Antibody Fv design against a STAS/SEC14 domain-containing protein

The target is a STAS/SEC14 domain-containing protein from Pseudomonadales, possibly a single domain of it. Its site combines a largely hydrophobic helical surface with neighbouring strands and loops rich in charged residues. All structures and outcomes here are predictions, and none rests on a binding measurement.

Target sequence: MIAQEGYIRVTATTDINRTIAAQMADETTRRLKAENLEAALIDVRSRRNVEFASQNYHFANADVPALSLRKTDRIAVLADPDDDSHDFIEIVMRNTGYNLRIFRDEEEALAWLKI

Starting Fv: VH: QVQLQQSGAELVRAGSSVKMSCKASGYTLSSLKMNWVKQRPGQGLEWIGYIVMLHGYTSYNEKFKGKTTLTVDRSSSTAYMQLRSLTSEDAAVYFCARDPKRTRKDSGPAKGSWGQGTTLTVSS VL: DIQMTQTTSSLSASLGDRVTISCRASQDVQLDLNWYQQKPDGTVKLLIYYAFRLQSGVPSRFSGSGSGTDYSLTISNLEHEDIATYFCQQKHGPPWTFGGGTKLEIK

Here is the predicted structure of the unmutated complex.
């Protein structure tokens, strides 16, 4: 048993557009509530964000606010070191008030989730 | 290494507008934020806002929202800040500053850097 | 707005000293804390980001520490070139506010 985790892990299995992002956000929100947790690791390694900036903006400003995701929950997005395709999601999510950060090192992401 | 070169000092009449520039050279700045910061003598630093160079997406400190407009010319990797309706309160040094990316191996183009500053003097 | 307080506005030290500059946030900023150096000629550079990560090209005698609301910048083995004003800035929640600065001088 990994009792010290205290976070959920959601792994992307496809490249990410607005529809997939919304599905992942909904899953993350539901599991945080069901497991009474406040931290999530969203693993998008080997996957790219393939969506237009305007659609990523609408995801952050319309889709996510329609969920019960708390703005204080820690959401770590784990991306490949040379993959900048997810960066705009971080920008618009943080500007909307969500505590989401991109990491390119799993150990660093997990450390942030536990503070 | 990434260098930020700001336009030269400005002397501008109260009530008019000024537009200053910040040219980024070096690696591509596609997803990076370009911040603007104000420093009046003896008053520390105030964050004005940022623009995402690739997308033109802006976020402003509410204090500056009616005063400033941030734009970008992607073809020349140049960010612009326009100040309108100038008063003596606007006389300051203005910096552009690029955020670093948080990675354990991030050093080159994602290195945080500051421009040299543009001094604005406002005449009556 | 998140307020950043650097209680010490001016600090005097001797060459070779170890100095510590403090920064306190009005709320938990979760390590989203940068330190900047402004030289007397007005130039500014980033020293530390994410509370403890040293920016490339910055000497290892600079270090950052802290968590929650309380953060520190430490300069070991003070050198003449370290004479500057040091600012903290939180990047946790906009507006991304700065501390008031701490001016470091040589005795």
């Amino acid at each position: 048993m990994i009792a010290q985790e205290g976070y959920i892990r959601v792994t992307a299995t496809t490249d990410i557009n607005r529809t997939i992002a919304a599905q992942m956000a909904d899953e993350t929100t539901r599991r945080l509530k069901a497991e009474n947790l406040e931290a999530a690791l969203i693993d998008v390694r080997s996957r790219r964000n393939v969506e237009f900036a305007s659609q990523n903006y609408h995801f952050a400003n319309a889709d996510v606010p329609a969920l019960s995701l708390r703005k204080t929950d820690r959401i770590a997005v784990l991306a490949d070191p040379d993959d900048d395709s997810h960066d705009f999601i971080e920008i618009v999510m943080r500007n909307t008030g969500y505590n989401l950060r991109i990491f390119r090192d799993e150990e660093e992401a997990l450390a942030w989730l536990k503070i | 290494q990434v260098q930020l070169q700001q336009s030269g000092a400005e002397l501008v009449r109260a009530g008019s507008s000024v537009k200053m520039s910040c040219k980024a050279s070096g690696y591509t700045l596609s997803s990076l934020k370009m911040n603007w910061v104000k420093q009046r003598p003896g008053q520390g630093l105030e964050w004005i806002g940022y623009i995402v160079m690739l997308h033109g997406y802006t976020s402003y400190n509410e204090k500056f929202k009616g005063k400033t407009t941030l734009t970008v010319d992607r073809s020349s990797s140049t960010a612009y800040m326009q100040l309108r309706s100038l008063t003596s309160e606007d006389a300051a040094v203005y910096f552009c500053a690029r955020d670093p990316k948080r990675t354990r191996k991030d050093s080159g183009p994602a290195k945080g850097s500051w421009g040299q500053g543009t001094t604005l003097t406002v005449s009556s | 707005d998140i307020q950043m307080t650097q209680t010490t506005s001016s600090l005097s030290a001797s060459l070779g000293d170890r100095v510590t500059i403090s920064c306190r946030a009005s709320q938990d900023v979760q390590l989203d804390l940068n330190w900047y150096q402004q030289k007397p000629d007005g130039t500014v550079k980033l020293l530390i980001y994410y509370a403890f990560r040293l920016q490339s090209g910055v000497p290892s005698r600079f270090s950052g520490s802290g968590s929650g609301t309380d953060y520190s910048l430490t300069i070991s083995n003070l050198e003449h070139e370290d004479i500057a004003t040091y600012f903290c800035q939180q990047k946790h929640g906009p507006p991304w506010t700065f501390g008031g600065g701490t001016k470091l001088e040589i005795k």

The prefixes H: and L: mark the binder's heavy and light chains, and unprefixed residues are the target's. Numbering is sequential along each chain and follows no antibody scheme.

At the start, CDR-H2 covers Ala53, Tyr57, Phe88, Ile91, Val92 and Asn95, while CDR-H3 reaches Asp84, Asp87, Ile102 and Arg104. In the light chain, L:Asp32 pairs with Arg94 and Arg101, and L:Arg53 with Glu108. Each mutant is compared with the parent sequence, the best design so far.

1. The L:K91R mutant is a keeper, predicted to bind the target better, and becomes the parent sequence. This CDR-L3 position hydrogen-bonds to Arg94 through its backbone both before and after. The positive charge is also preserved, so the contacts do not explain the gain.

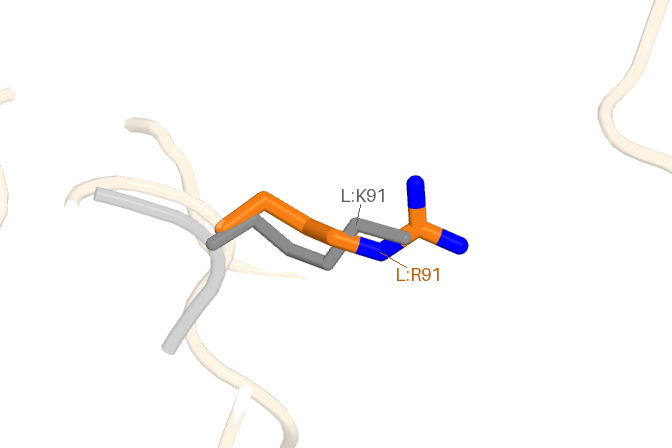
L:K91R with no target residue close enough to draw; close-ups show old side chains in gray, new ones in orange and target residues in blue. In every panel, a dashed line is a polar contact in that particular model; some don't hold up in repeat predictions, and the text doesn't count them.

2. With H:Y57W, predicted binding weakens sharply. In CDR-H2, H:Tyr57 packs against the target's Tyr57, Phe88, Ile91, Val92 and Asn95, and hydrogen-bonds to Asn95. The mutant has no reliable docking position. Tryptophan is bulkier and lacks the hydroxyl, so it may fit this patch poorly.

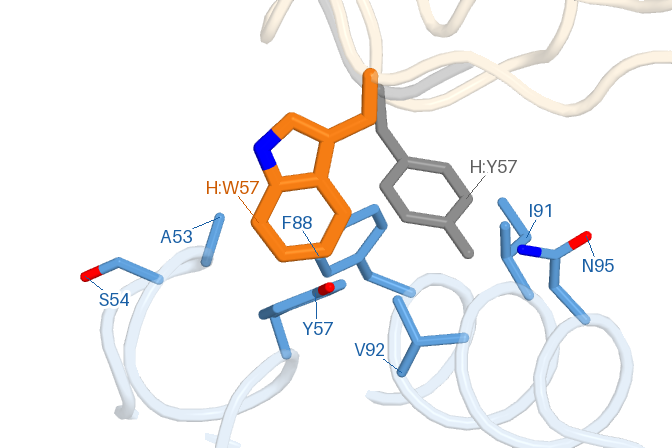
H:Y57W overlaid on the parent pose, near Tyr57, Phe88, Ile91 and Asn95.

3. Relative to the parent sequence, H:S107G makes the modelled interaction stronger, and it is carried forward. Neither residue touches the target steadily, so glycine may act by letting CDR-H3 settle differently. Elsewhere, L:Asp28 gains a salt bridge to Arg74 and L:Gln30 packs against it, while H:Lys33 loosens from Ile91.

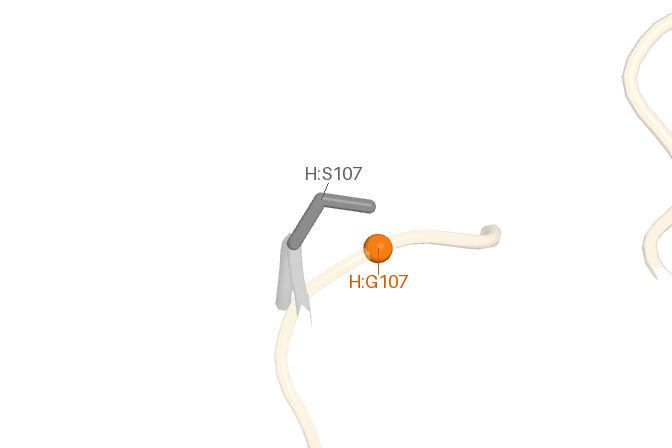
H:S107G, with no target residue close enough to draw.

4. L:Q30Y renders the binder much less potent in the prediction. In CDR-L1, L:Gln30 lies against Arg74 and hydrogen-bonds to Asn99. Tyrosine packs against both and makes a backbone hydrogen bond with Trp112, but loses the bond to Asn99. H:Tyr50 also takes over from H:Ser59 in bonding to Asn95. A flexible amide seems to suit this polar spot better than a ring.

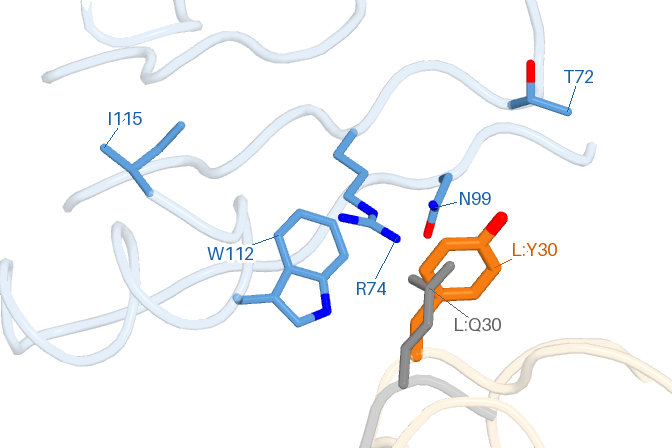
L:Q30Y near Arg74, Asn99 and Trp112.

5. Following H:Y50F, H:H55T and H:Y57P, the binder is predicted to bind far more weakly. No dependable pose remains. In the parent, H:Tyr50 rests on Ile91, H:His55 on Ala53 and Phe88, and H:Tyr57 spans the helical patch. Removing two rings and a hydroxyl probably undermines this CDR-H2 surface, though the individual effects cannot be separated.

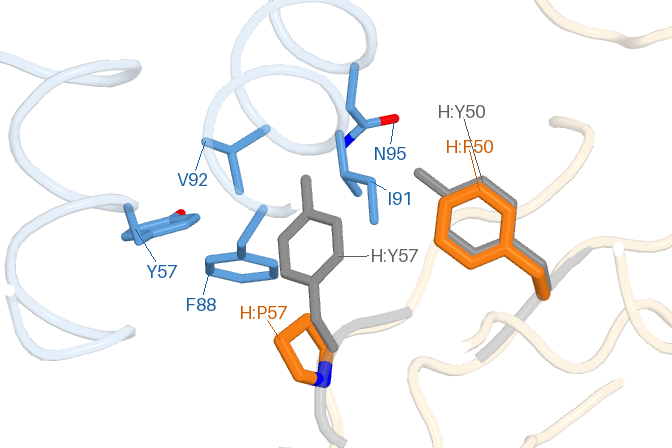
H:Y57P and H:Y50F overlaid on the parent pose, near Phe88, Ile91 and Asn95.

6. Given H:T103R, L:Q30W and L:H92V, the mutant is expected to fall far short of the parent sequence. Its placement on the target is uncertain. In the parent, H:Thr103 of CDR-H3 lies against Asp82 and Asp84, L:Gln30 bonds to Asn99, and the L:His92 backbone bonds to Arg94. A second ring tried at L:30 is a plausible liability, but any of the replacements could be responsible.

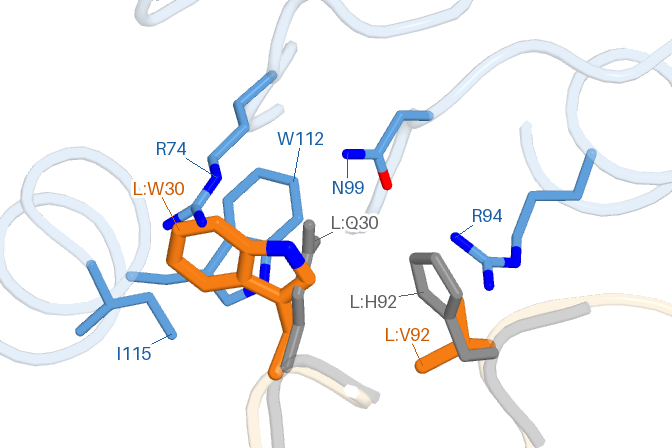
L:Q30W and L:H92V overlaid on the parent pose, near Arg74, Arg94 and Asn99.

7. The H:T103D mutant is dropped, with much worse predicted binding. Where threonine packs against Asp82 and Asp84, aspartate only grazes Pro81 and Arg104. The contacts of L:Asp28 and L:Gln30 with Arg74 also vanish. In this setting, the acidic loop may repel the new carboxylate before it has a firm partner.

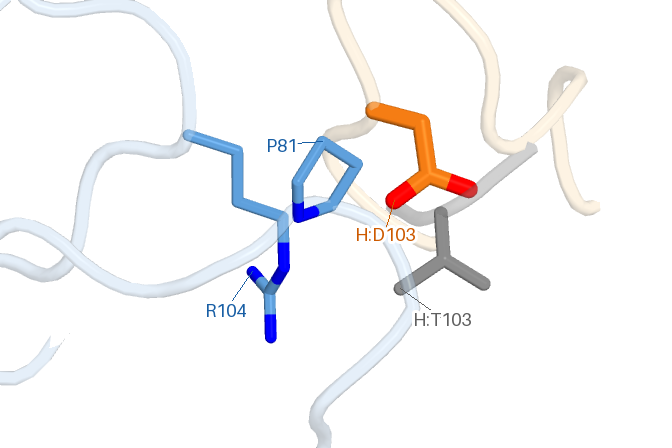
H:T103D near Pro81 and Arg104, with the parent overlaid on the new pose.

8. With H:Y57N, L:D28E and L:Y50V, predicted binding weakens greatly. The mutant finds no convincing pose. Asparagine is too small to cover the patch under H:Tyr57, glutamate lengthens the side chain paired with Arg74, and valine removes the CDR-L2 ring lying on Arg101. The blame cannot be divided among them.

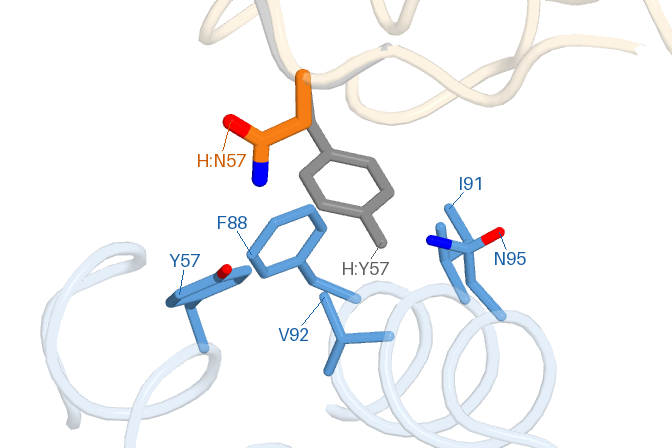
H:Y57N overlaid on the parent pose, near Tyr57, Phe88, Ile91 and Asn95.

9. Relative to the parent sequence, H:K33P, H:Y57N and L:R53A make the modelled interaction far weaker. Docking is again unreliable. H:Lys33 only brushes Ile91, but the other replacements remove the H:Tyr57 ring and the CDR-L2 salt bridge from L:Arg53 to Glu108. Either loss could matter.

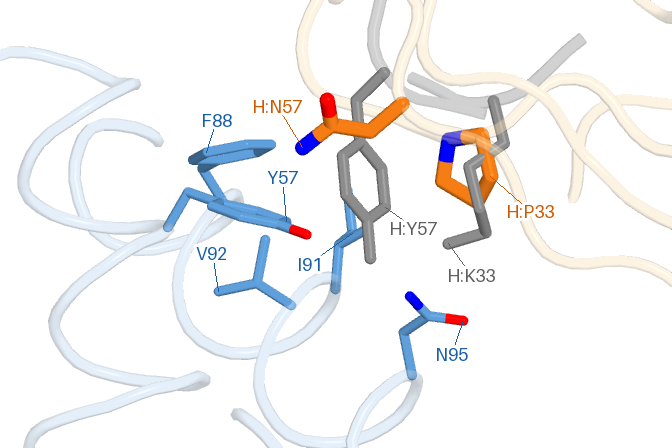
H:Y57N and H:K33P near Tyr57, Phe88, Ile91 and Asn95.

10. H:K33P alone renders the binder less potent in the prediction, though less severely than the preceding combination. Proline packs against Ile91 more than lysine does, and H:Arg102 gains a backbone hydrogen bond with Arg104, but the L:Asp28 salt bridge to Arg74 is lost. Proline's backbone constraint may disturb CDR-H1 enough to outweigh the extra packing.

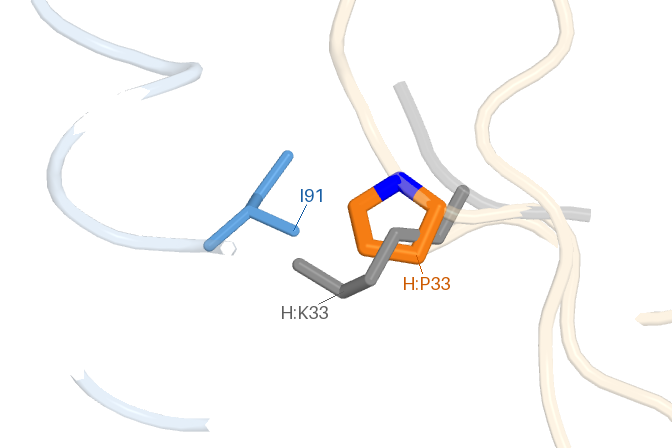
H:K33P beside Ile91.

11. Following H:Y50T, the binder is predicted to bind much more weakly. The H:Tyr50 ring rests on Ile91, and without it no credible pose emerges. Threonine is probably too short to reach that hydrophobic side chain or support the neighbouring binder residues.

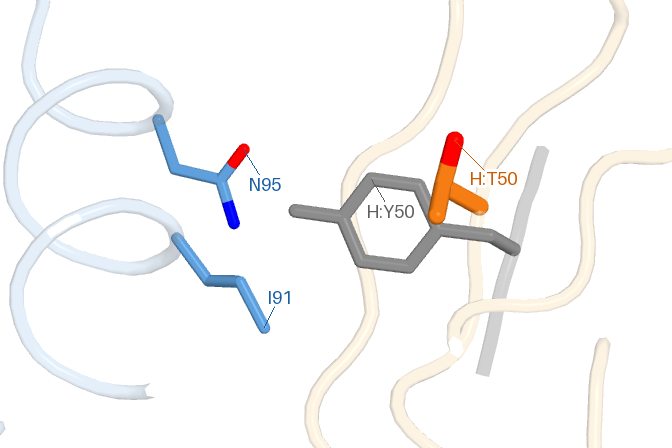
H:Y50T near Ile91 and Asn95.

12. Given H:V52F, the mutant is expected to fall well below the parent sequence in binding. H:Val52 also packs against Ile91, and the phenylalanine mutant cannot be placed with confidence. Both residues are hydrophobic, which suggests that the space is too tight for a ring.

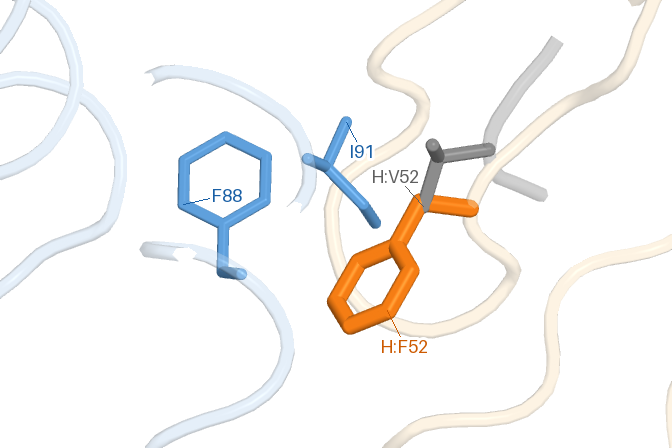
H:V52F near Phe88 and Ile91.

13. The mutant combining H:T103D, L:H92F and L:W96Y is a keeper, with better predicted binding, and becomes the parent sequence. H:Asp103 leaves the threonine's site by Asp82 and Asp84, packs against Ile102 and Arg104, and forms a salt bridge with Arg104, despite nearby Glu90. H:Lys101 pairs with Asp87 and H:Arg102 packs against Arg101, while the L:Asp28 and L:Gln30 contacts with Arg74 go. In CDR-L3, L:Phe92 keeps the backbone bond to Arg94, and neither residue at L:96 contacts the target steadily. Since H:T103D alone does badly, one or both light-chain replacements may help CDR-H3 seat the aspartate.

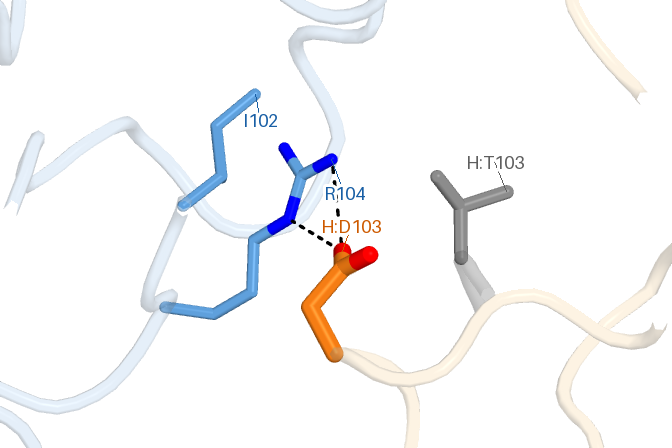
H:T103D near Ile102 and Arg104, with the earlier binder overlaid on the new pose.

14. With L:Q30Y in this new parent, predicted binding weakens sharply. L:Gln30 now hydrogen-bonds to Asn99 and Trp112 and has a backbone bond with Arg101, whereas the tyrosine mutant has no trustworthy pose. The same result in two backgrounds supports a preference for the slender amide.

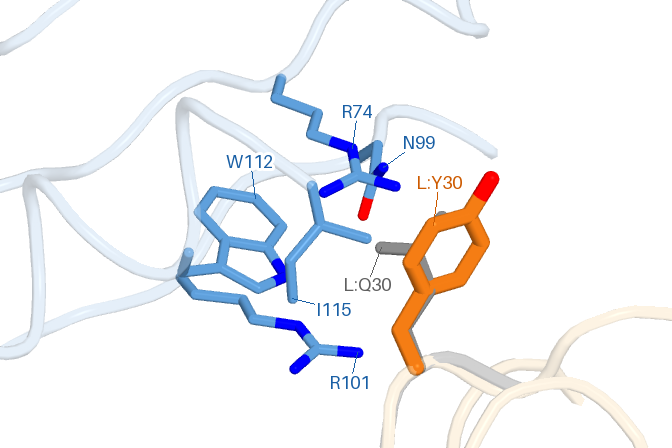
L:Q30Y overlaid on the parent pose, near Asn99, Arg101 and Trp112.

15. Relative to the parent sequence, H:D106G makes the modelled interaction much weaker. Neither residue has a steady target contact. H:Asp103 slips off Ile102 and L:Gln30 loses its bond with Arg101, although H:Lys101 gains a salt bridge to Asp84. H:Asp106 may hold the strongly basic CDR-H3 in shape, so glycine here need not behave as it does at H:107.

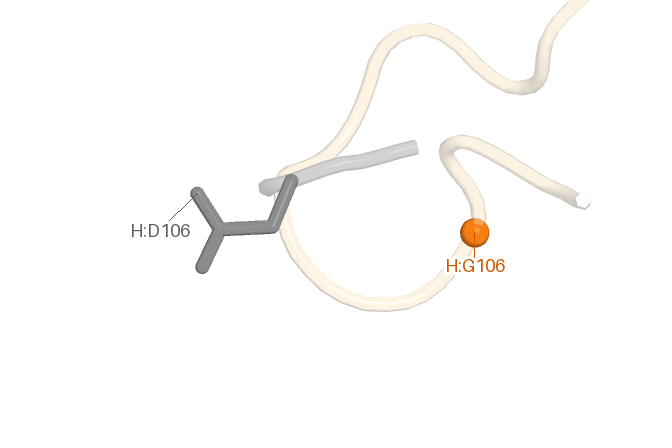
H:D106G with the parent overlaid on the new pose and no target residue close enough to draw.

16. H:R102Y renders the binder far less potent in the prediction. In CDR-H3, H:Arg102 forms a salt bridge with Glu90, packs against Arg101 and hydrogen-bonds to the Ile102 backbone. Tyrosine merely skims Arg104, and H:Asp103 loses its salt bridge too. The long, positively charged side chain appears to anchor this stretch of the loop.

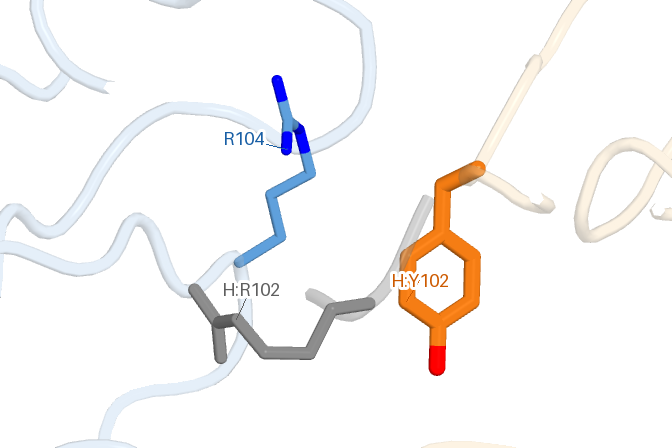
H:R102Y near Arg104, with the parent overlaid on the new pose.

The best design is mutant 13, which carries H:T103D, H:S107G, L:K91R, L:H92F and L:W96Y. It is predicted to bind far better than the starting Fv, and its modelled interface is confident.

Final Fv: VH: QVQLQQSGAELVRAGSSVKMSCKASGYTLSSLKMNWVKQRPGQGLEWIGYIVMLHGYTSYNEKFKGKTTLTVDRSSSTAYMQLRSLTSEDAAVYFCARDPKRDRKDGGPAKGSWGQGTTLTVSS VL: DIQMTQTTSSLSASLGDRVTISCRASQDVQLDLNWYQQKPDGTVKLLIYYAFRLQSGVPSRFSGSGSGTDYSLTISNLEHEDIATYFCQQRFGPPYTFGGGTKLEIK

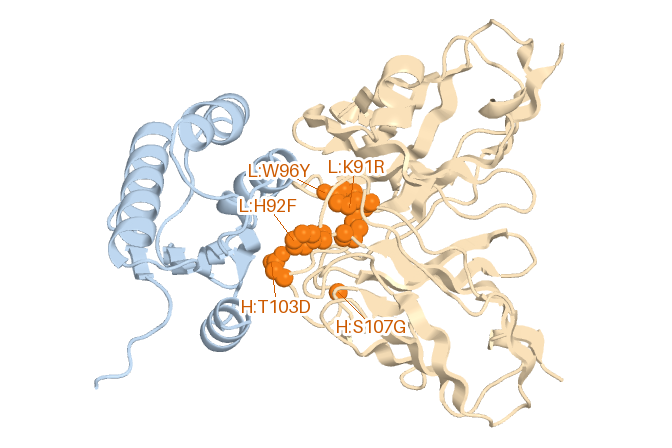
The final complex, with the target in pale blue, the binder in pale orange and side chains that differ from the start as orange spheres.

Over the helical patch around Phe88, Ile91 and Asn95, the predictions favor a closely fitted CDR-H2, with tyrosines at H:50 and H:57 and a compact valine at H:52. H:His55 and H:Ser59 complete that surface, though neither is tested alone.

On the charged side, they favor arginine at H:102 for Glu90 and the Ile102 backbone, and glutamine at L:30 for Asn99 and Trp112. Aspartate at H:103, facing Arg104, is favored only in the company of L:Phe92 and L:Tyr96. The best model also keeps H:Lys101 with Asp87, L:Asp32 with Arg94 and Arg101, and L:Arg53 with Glu108. Among side chains without steady target contact, L:Arg91, H:Asp106 and H:Gly107 are preferred.

The predictions argue against rings at H:52, H:102 and L:30, tryptophan at H:57, threonine at H:50, proline at H:33 and glycine at H:106.